# Design review: a minibinder for a Brachybacterium DUF6314 protein

The starting design is an 84-residue minibinder that lays its first strand alongside a strand of its target, a DUF6314 domain-containing protein from Brachybacterium. All structures and binding outcomes here are a computer model's predictions, not measurements.

Target sequence: MLGTWTLTRTIEDRASGERLHVTGSTELSRREDGRVAWTETGTMVRGDGSRIPVSRELLVEERVEGWMVLFADGREFHSWAPGTQVVHPCGSDVYDGRIDVPGDGSWHVTWHVRGPRKDLSIRSTLS

Starting binder: LHVSQADLPDGYILLSQAQIDDEDEDGELRTYAYVLAVNKEGDGKYAVLVFDEDLNLVKETEAYDYPSEISEKYPDDKVEALYI

Backbone model:
């Protein structure tokens, strides 16, 4: 999965009714310490057409039972376990997600984020 | 406009950023970099740091134990872009 991927992401914000789209790239690259840098850069287009450049950094670390996705500060986010639901609590919000690798040269990440002020459906395609 | 790790105050780790256009005090449209960061060398808490086009730190939120608490206290569209 190392290399550069074209990112498309659709966000449905059910709390506001807004739909957001992100297009850009995702790079997975090996670091000297053996972890994988997961770097996303892109442009978010809001419902009103405004465009916002965005970026995010994650890490992926090899563990005994598989790979773990980390935030850039080393805190655990979720396991890399394609086909399996993962859950990450974050304060009063809960992230419920899944990675799918259908075998056609693409991979997909789906998140639902639920909290007191949040109800998001996030779908990402990497190809 | 791009904020790098070296632009952050000592101890912060850069997690995400968004470049957002907004009006300054004179009504002129300016670009600001909104940065989600954690003060790993300090209190270990999360804050949003806002930089102007000259890379001056012009705003900093209160620090919280979780990034989600920032979006609850600051329900600004600009802050929400950092979590998507």
């Amino acid at each position: 999965m190392l290399g550069t991927w074209t990112l498309t992401r659709t966000i449905e914000d059910r709390a506001s009714g807004e739909r957001l789209h992100v297009t850009g790239s995702t790079e997975l690259s090996r670091r000297e310490d053996g972890r994988v840098a997961w770097t996303e850069t892109g442009t978010m287009v809001r419902g009103d057409g405004s465009r916002i450049p965005v970026s995010r950094e994650l890490l992926v670390e090899e563990r005994v039972e598989g790979w773990m996705v980390l935030f850039a500060d080393g805190r655990e986010f979720h396991s890399w376990a394609p086909g399996t639901q993962v859950v990450h609590p974050c304060g009063s919000d809960v992230y419920d997600g899944r990675i799918d690798v259908p075998g056609d040269g693409s991979w997909h990440v789906t998140w639902h984020v639920r909290g007191p002020r949040k109800d998001l459906s996030i779908r990402s395609t990497l190809s | 406009l791009h904020v790098s790790q070296a632009d952050l105050p000592d101890g912060y780790i850069l997690l995400s950023q968004a470049q957002i256009d907004d009006e300054d005090e004179d009504g002129e449209l300016r670009t600001y970099a909104y940065v989600l960061a954690v003060n790993k060398e300090g209190d270990g808490k999360y804050a949003v740091l806002v930089f102007d086009e000259d890379l001056n730190l012009v705003k900093e939120t209160e620090a919280y134990d979780y990034p989600s608490e920032i979006s609850e206290k600051y329900p600004d569209d600009k802050v929400e872009a950092l979590y998507i």

Binder L15, Q17 and Q19 pair backbone to backbone with target E57, S55 and P53. Nearby, binder I13, L15, V38 and K40 meet the target loop at A72 and D73. Binder Y66 and the first helix reach target C90 to S92, binder D77 forms a salt bridge with target R46, and the terminal I84 rests against target I11 and M44.

## 1. A18I and I84V

Following A18I and I84V, the binder is predicted to bind more weakly than the start. Originally, A18 grazes target I52 to V54, while I84 covers target I11 and M44. The variant cannot be placed reliably, so lost hydrophobic cover at the terminus is only a possible cause.

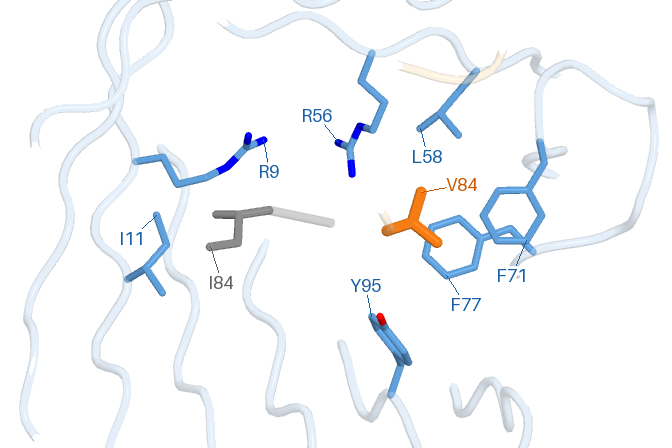
I84V overlaid on the earlier pose near target R9 and I11, with the old side chain gray, the new one orange and target residues blue. Each close-up shows one of several predicted models, with close polar atoms joined by dashes; the text counts only contacts that most of the models share.

## 2. V38K

The V38K variant's predicted affinity decreases. V38, on the second strand, lies against target D73. Lysine could in principle pair with that acid, but no dependable pose emerges, suggesting that fit matters more here than complementary charge.

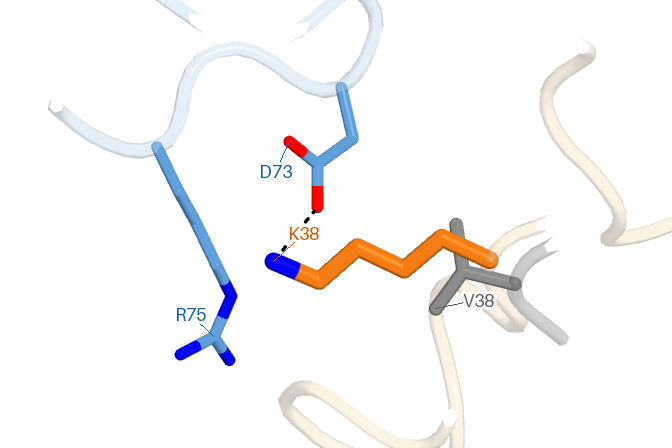
V38K beside target D73 and R75.

## 3. I13V and Y66R

The I13V, Y66R variant shows poorer modelled binding. I13 touches target A72 and D73, and the Y66 ring lies over target C90 and G91. Arginine may replace that flat surface poorly, but the variant's placement is uncertain and neither edit is isolated.

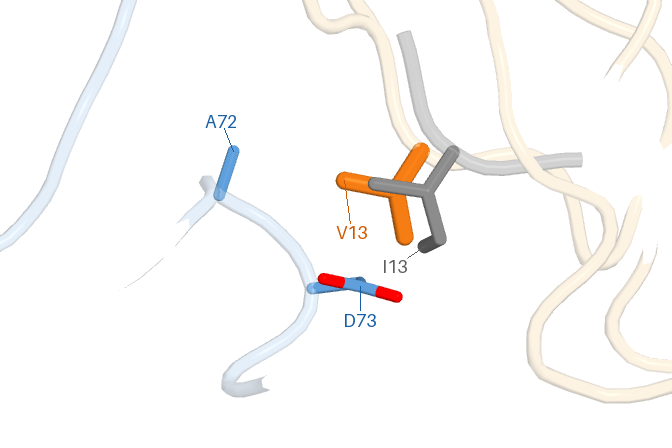
I13V beside target A72 and D73.

## 4. Q19P

The Q19P variant's affinity is estimated to be lower than the start's. Q19 shares a backbone hydrogen bond with target P53. Proline lacks an amide hydrogen and distorts strands, which plausibly explains why no clear binding mode remains.

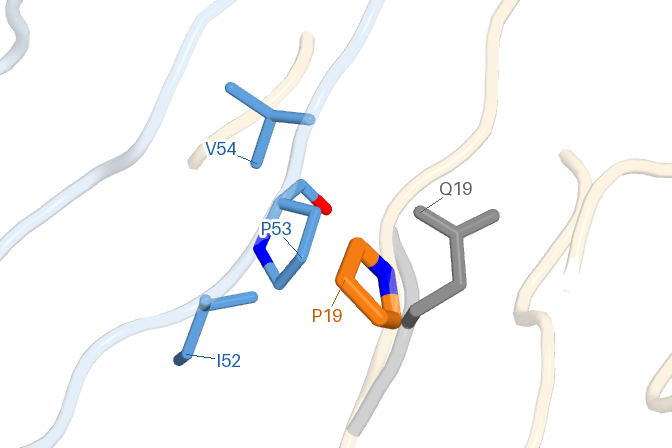
Q19P overlaid on the earlier pose near target I52, P53 and V54.

## 5. L15T, Y66D and D77Q

With L15T, Y66D and D77Q, the binder is expected to bind more weakly. The edits shrink the side chains facing target A72 and C90 and remove the charge that pairs with target R46. Any of these could matter, and there is no trustworthy pose to distinguish them.

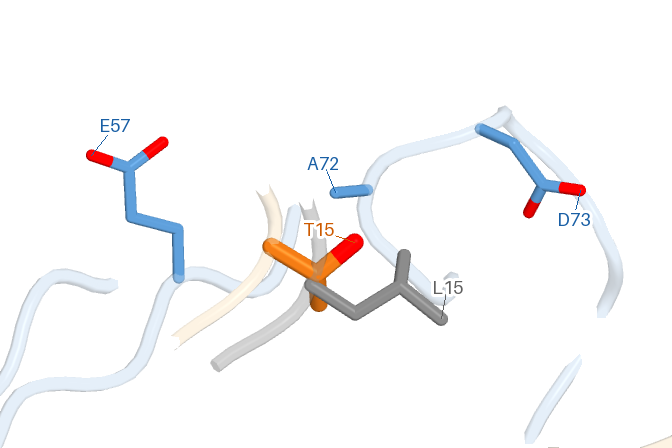
L15T beside target E57, A72 and D73.

## 6. Q17L, Y66S and E80N

Computed affinity falls with Q17L, Y66S and E80N, and the new contacts are unresolved. Q17 binds target S55 through its backbone, and E80 has no lasting partner. Losing the Y66 ring from target C90 and G91 is therefore a reasonable, though unproven, explanation.

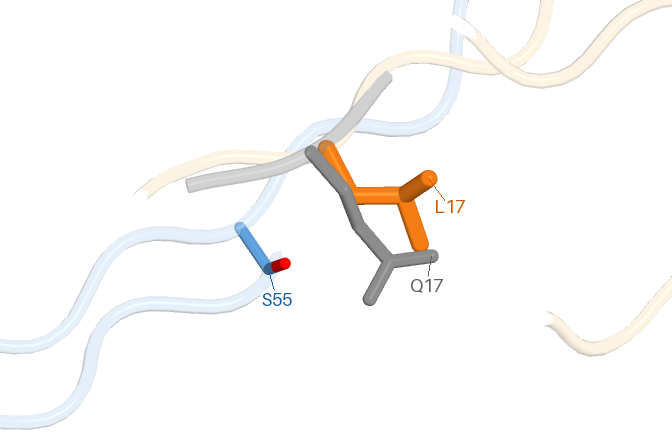
Q17L beside target S55.

## 7. I13V, Q17H and K40R

The I13V, Q17H, K40R variant shows poorer predicted binding. Beforehand, I13 and K40 both engage target D73, the lysine by a hydrogen bond to its backbone, and Q17 pairs with target S55. The variant docks ambiguously, so contacts do not explain the decline.

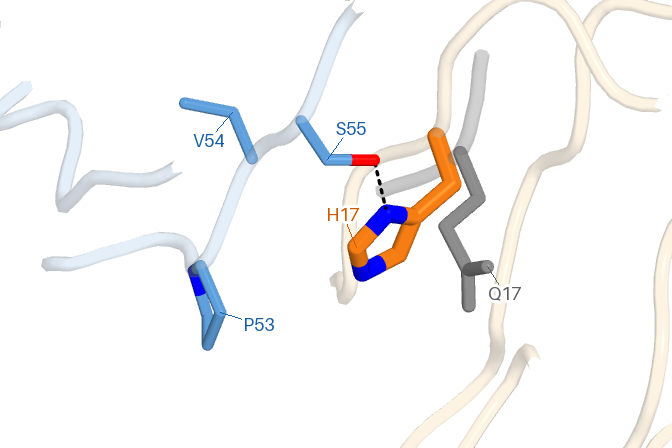
Q17H beside target P53, V54 and S55.

## 8. A18V, V38I and S68D

Affinity with A18V, V38I and S68D is estimated to be below that of the start, still the best design so far. The first two edits add bulk near target V54 and D73. S68 hydrogen-bonds to the backbone of target C90, and aspartate there might be repelled by target D93, though no reliable pose confirms this.

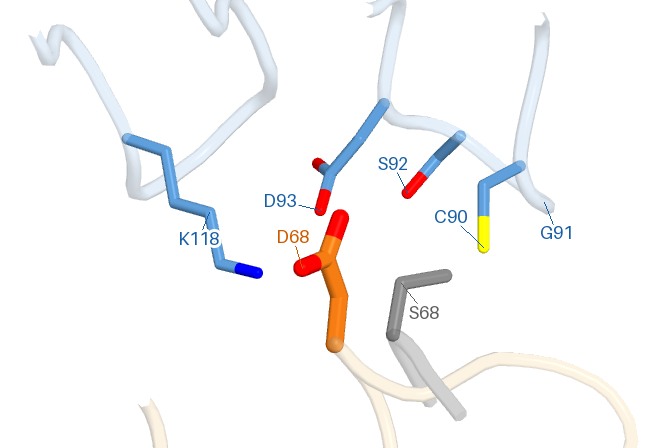
S68D overlaid on the earlier pose near target C90, D93 and K118.

## 9. L15Q and I84L

Following L15Q and I84L, the binder is predicted to bind far more strongly, and both edits carry forward. Where L15 leaned on target A72, Q15 meets target F71 and adds hydrogen bonds to the backbone of target E57 and A72, keeping the strand pairing. Its amide seems to satisfy polar groups that leucine cannot. L84 retains contact with target I11 and M44 but loses a backbone hydrogen bond to target R9. Each edit's share of the gain is unknown.

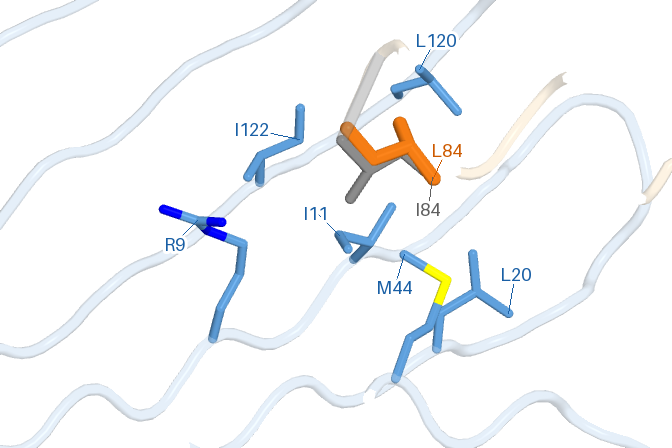
I84L among target R9, I11, L20, M44 and L120.

## 10. Q19M, G44W and S68I

Predicted affinity drops sharply with Q19M, G44W and S68I, leaving no credible pose. The replaced residues hydrogen-bond with target P53, R75 and C90, respectively. Tryptophan may crowd the glycine site on the third strand, and isoleucine lacks serine's bonding hydroxyl.

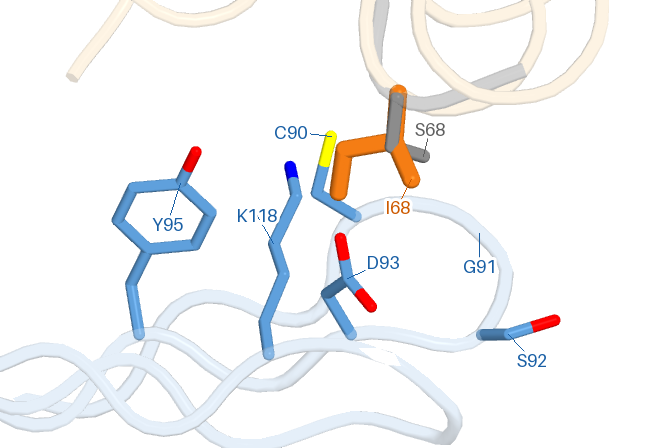
S68I overlaid on the earlier pose near target C90, D93 and Y95.

## 11. Q15T

The Q15T variant shows much poorer modelled binding and no longer settles convincingly on the target. This lone edit shows that the side chain at binder position 15 matters. Threonine is probably too short to reach target F71 and the neighbouring backbone as glutamine does.

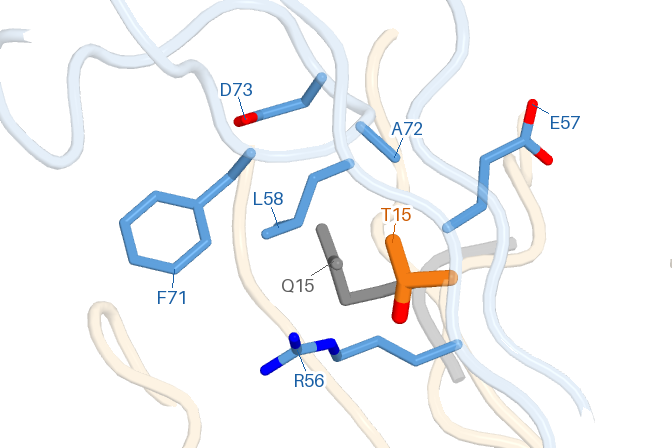
Q15T beside target E57, F71 and A72.

## 12. A81I

The A81I variant's affinity is estimated to be higher than that of the best design so far, and the edit is kept. On the second helix, A81 reaches only target M44, whereas I81 spans target M44 and I52, apparently covering this hydrophobic patch better. Elsewhere, binder Y83 gains packing and a hydrogen bond with target K118, while L84 leaves target M44.

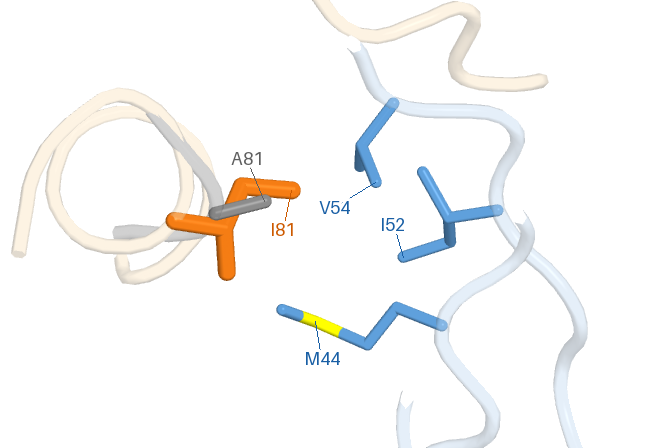
A81I beside target M44, I52 and V54.

## 13. A18I, E80Q and Y83L

With A18I, E80Q and Y83L, the binder is expected to bind more strongly, and all three carry forward. I18 sits against target I52 and V54, which alanine only brushed. Q80 removes a negative charge near target D13, plausibly easing repulsion, while L83 gives up tyrosine's hydrogen bond to target K118. Binder I20 also meets target I52, and binder S68 and E72 recover hydrogen bonds to target C90 and S92. No single edit can be credited.

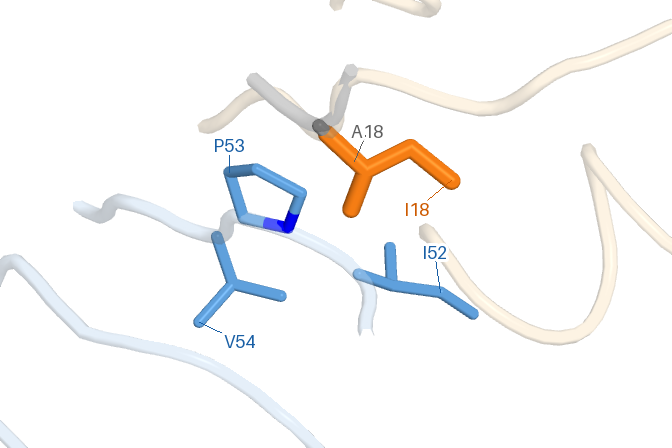
A18I beside target I52, P53 and V54.

## 14. I13V, I18A and E72D

Computed affinity increases with I13V, I18A and E72D, making this the best design so far. V13 keeps the contacts with target A72 and D73. E72 hydrogen-bonds to target S92 but sits near the acidic target D93; the shorter D72 lies against target R117, perhaps a better electrostatic setting. Binder L84 gains target L20. With alanine restored at 18, binder positions 18, 20 and 81 lose their packing against target I52, so that packing appears dispensable.

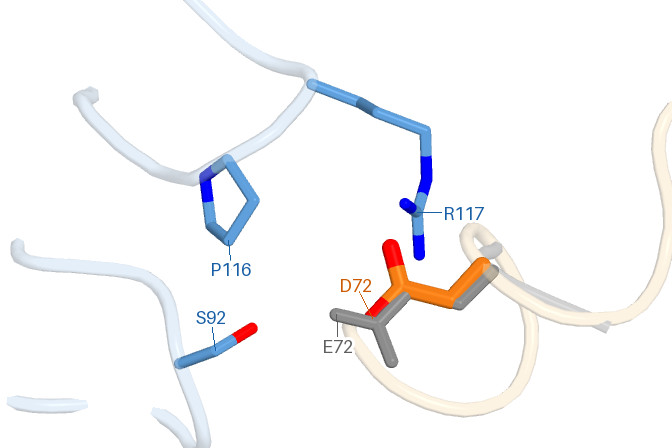
E72D beside target S92, P116 and R117.

## 15. Q15F and S68N

The Q15F, S68N variant shows far poorer predicted binding. F15 keeps the contacts that Q15 now makes with target E57, F71 and A72. N68 trades serine's hydrogen bond to the target C90 backbone for bonds to target D93 and Y95, and binder L84 loses target L20 and L120. These losses may outweigh the new polar contacts, which include a salt bridge from binder D72 to target K118.

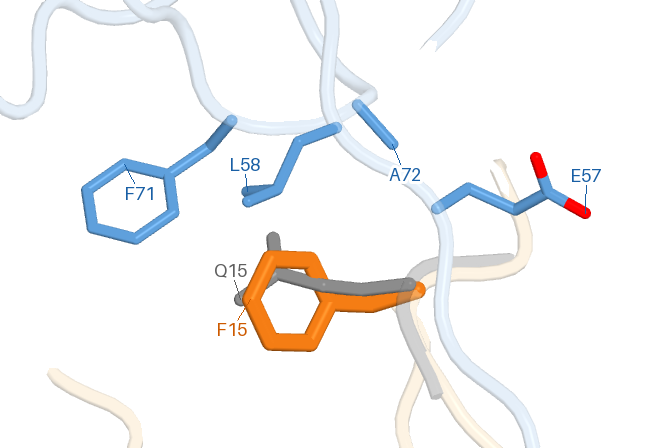
Q15F beside target E57, F71 and A72.

## 16. D72W

The D72W variant's affinity is estimated to be far below that of the best design so far. A small acid next to target R117 becomes a bulky neutral ring, and the binder cannot be placed with confidence. Crowding, lost charge attraction or both could be responsible.

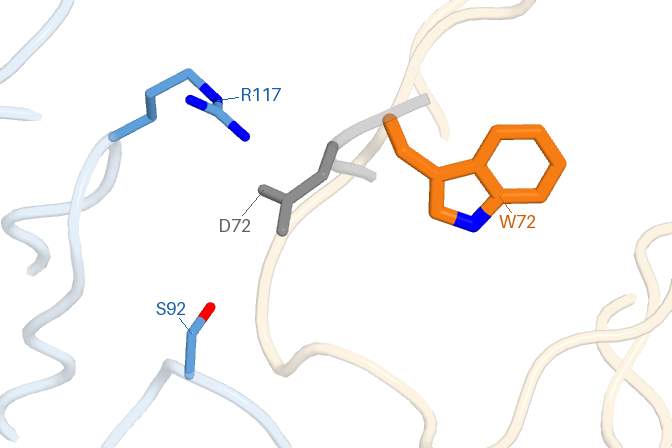
D72W overlaid on the earlier pose near target S92 and R117.

## 17. Q19I, G44E and I81S

Following Q19I, G44E and I81S, the binder is predicted to bind more weakly. I19 and E44 preserve their backbone hydrogen bonds with target P53 and R75. S81 hydrogen-bonds to target R46 but forfeits isoleucine's packing against target M44 and R46, while L84 leaves target L20 and L120. Reduced hydrophobic contact is a likely contributor.

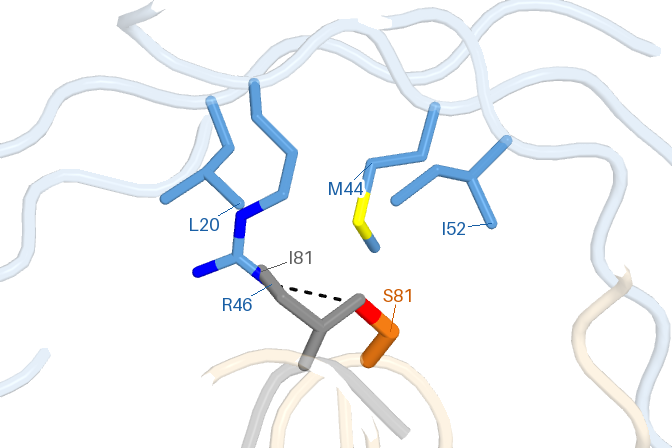
I81S among target L20, M44, R46 and I52.

## 18. Q15T, A18N and D77W

Modelled affinity decreases greatly with Q15T, A18N and D77W. T15 keeps the strand pairing but misses target F71, N18 meets target V54, and W77 loses the salt bridge to target R46 without finding a steady partner. The binder shifts and I81 comes off target M44 and R46, so the damage seems to extend beyond the edited sites.

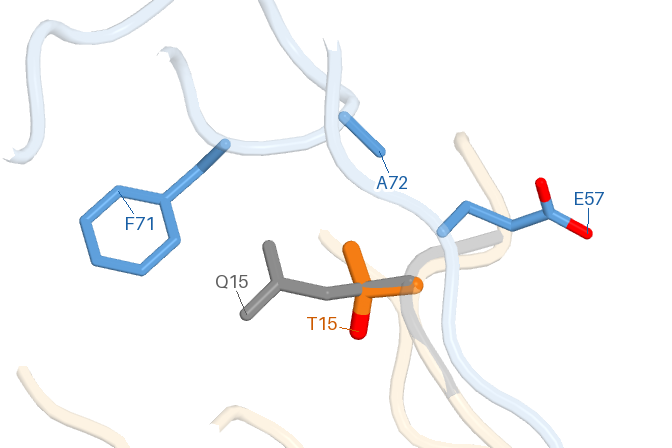
Q15T beside target E57, F71 and A72.

## 19. Q19Y and Y66I

The Q19Y, Y66I variant shows much poorer computed binding. Y19 keeps glutamine's contacts with target P53. I66 touches target C90 but no longer G91, and binder S68 loses target D93. New hydrogen bonds from binder Q15 and Q17 do not compensate. This fits a preference for tyrosine at 66, although Q19Y may also contribute.

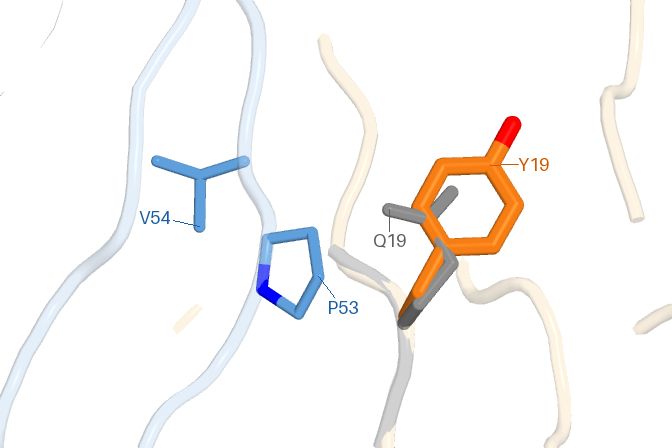
Q19Y beside target P53 and V54.

## The resulting design

Variant 14 is the best overall, with predicted binding far stronger than the start's and a confidently modelled interface. It carries I13V, L15Q, E72D, E80Q, A81I, Y83L and I84L.

Final binder: LHVSQADLPDGYVLQSQAQIDDEDEDGELRTYAYVLAVNKEGDGKYAVLVFDEDLNLVKETEAYDYPSEISDKYPDDKVQILLL

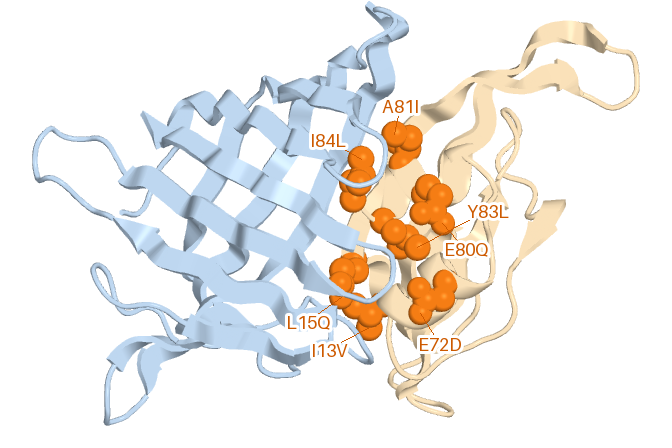
The final complex, with the target pale blue, the binder pale orange and side chains that differ from the start as orange spheres.

## What this target wants

The predictions favor a binder strand whose positions 15, 17 and 19 pair with target E57, S55 and P53. Glutamine is preferred at 15, where it reaches target F71, and alanine suffices at 18. Compact nonpolar residues at binder 13 and 38, along with K40, suit the target loop around D73.

They also favor hydrophobic cover of target M44, L20 and L120 by binder I81 and L84, with the gain from I81 shown in isolation. The best design places acids at 72 and 77, beside target R117 and R46, and a neutral residue at 80, where an acid lay near target D13. Binder Y66 and S68 are worth keeping against target C90: every variant replacing either fares worse, though always alongside other edits.

The clearest things to avoid in the binder are threonine at 15, proline at 19, lysine at 38 and tryptophan at 72, each of which lowers predicted binding alone. Variants that gain polar contacts while pulling binder L84 off target L20 and L120 are also disfavored.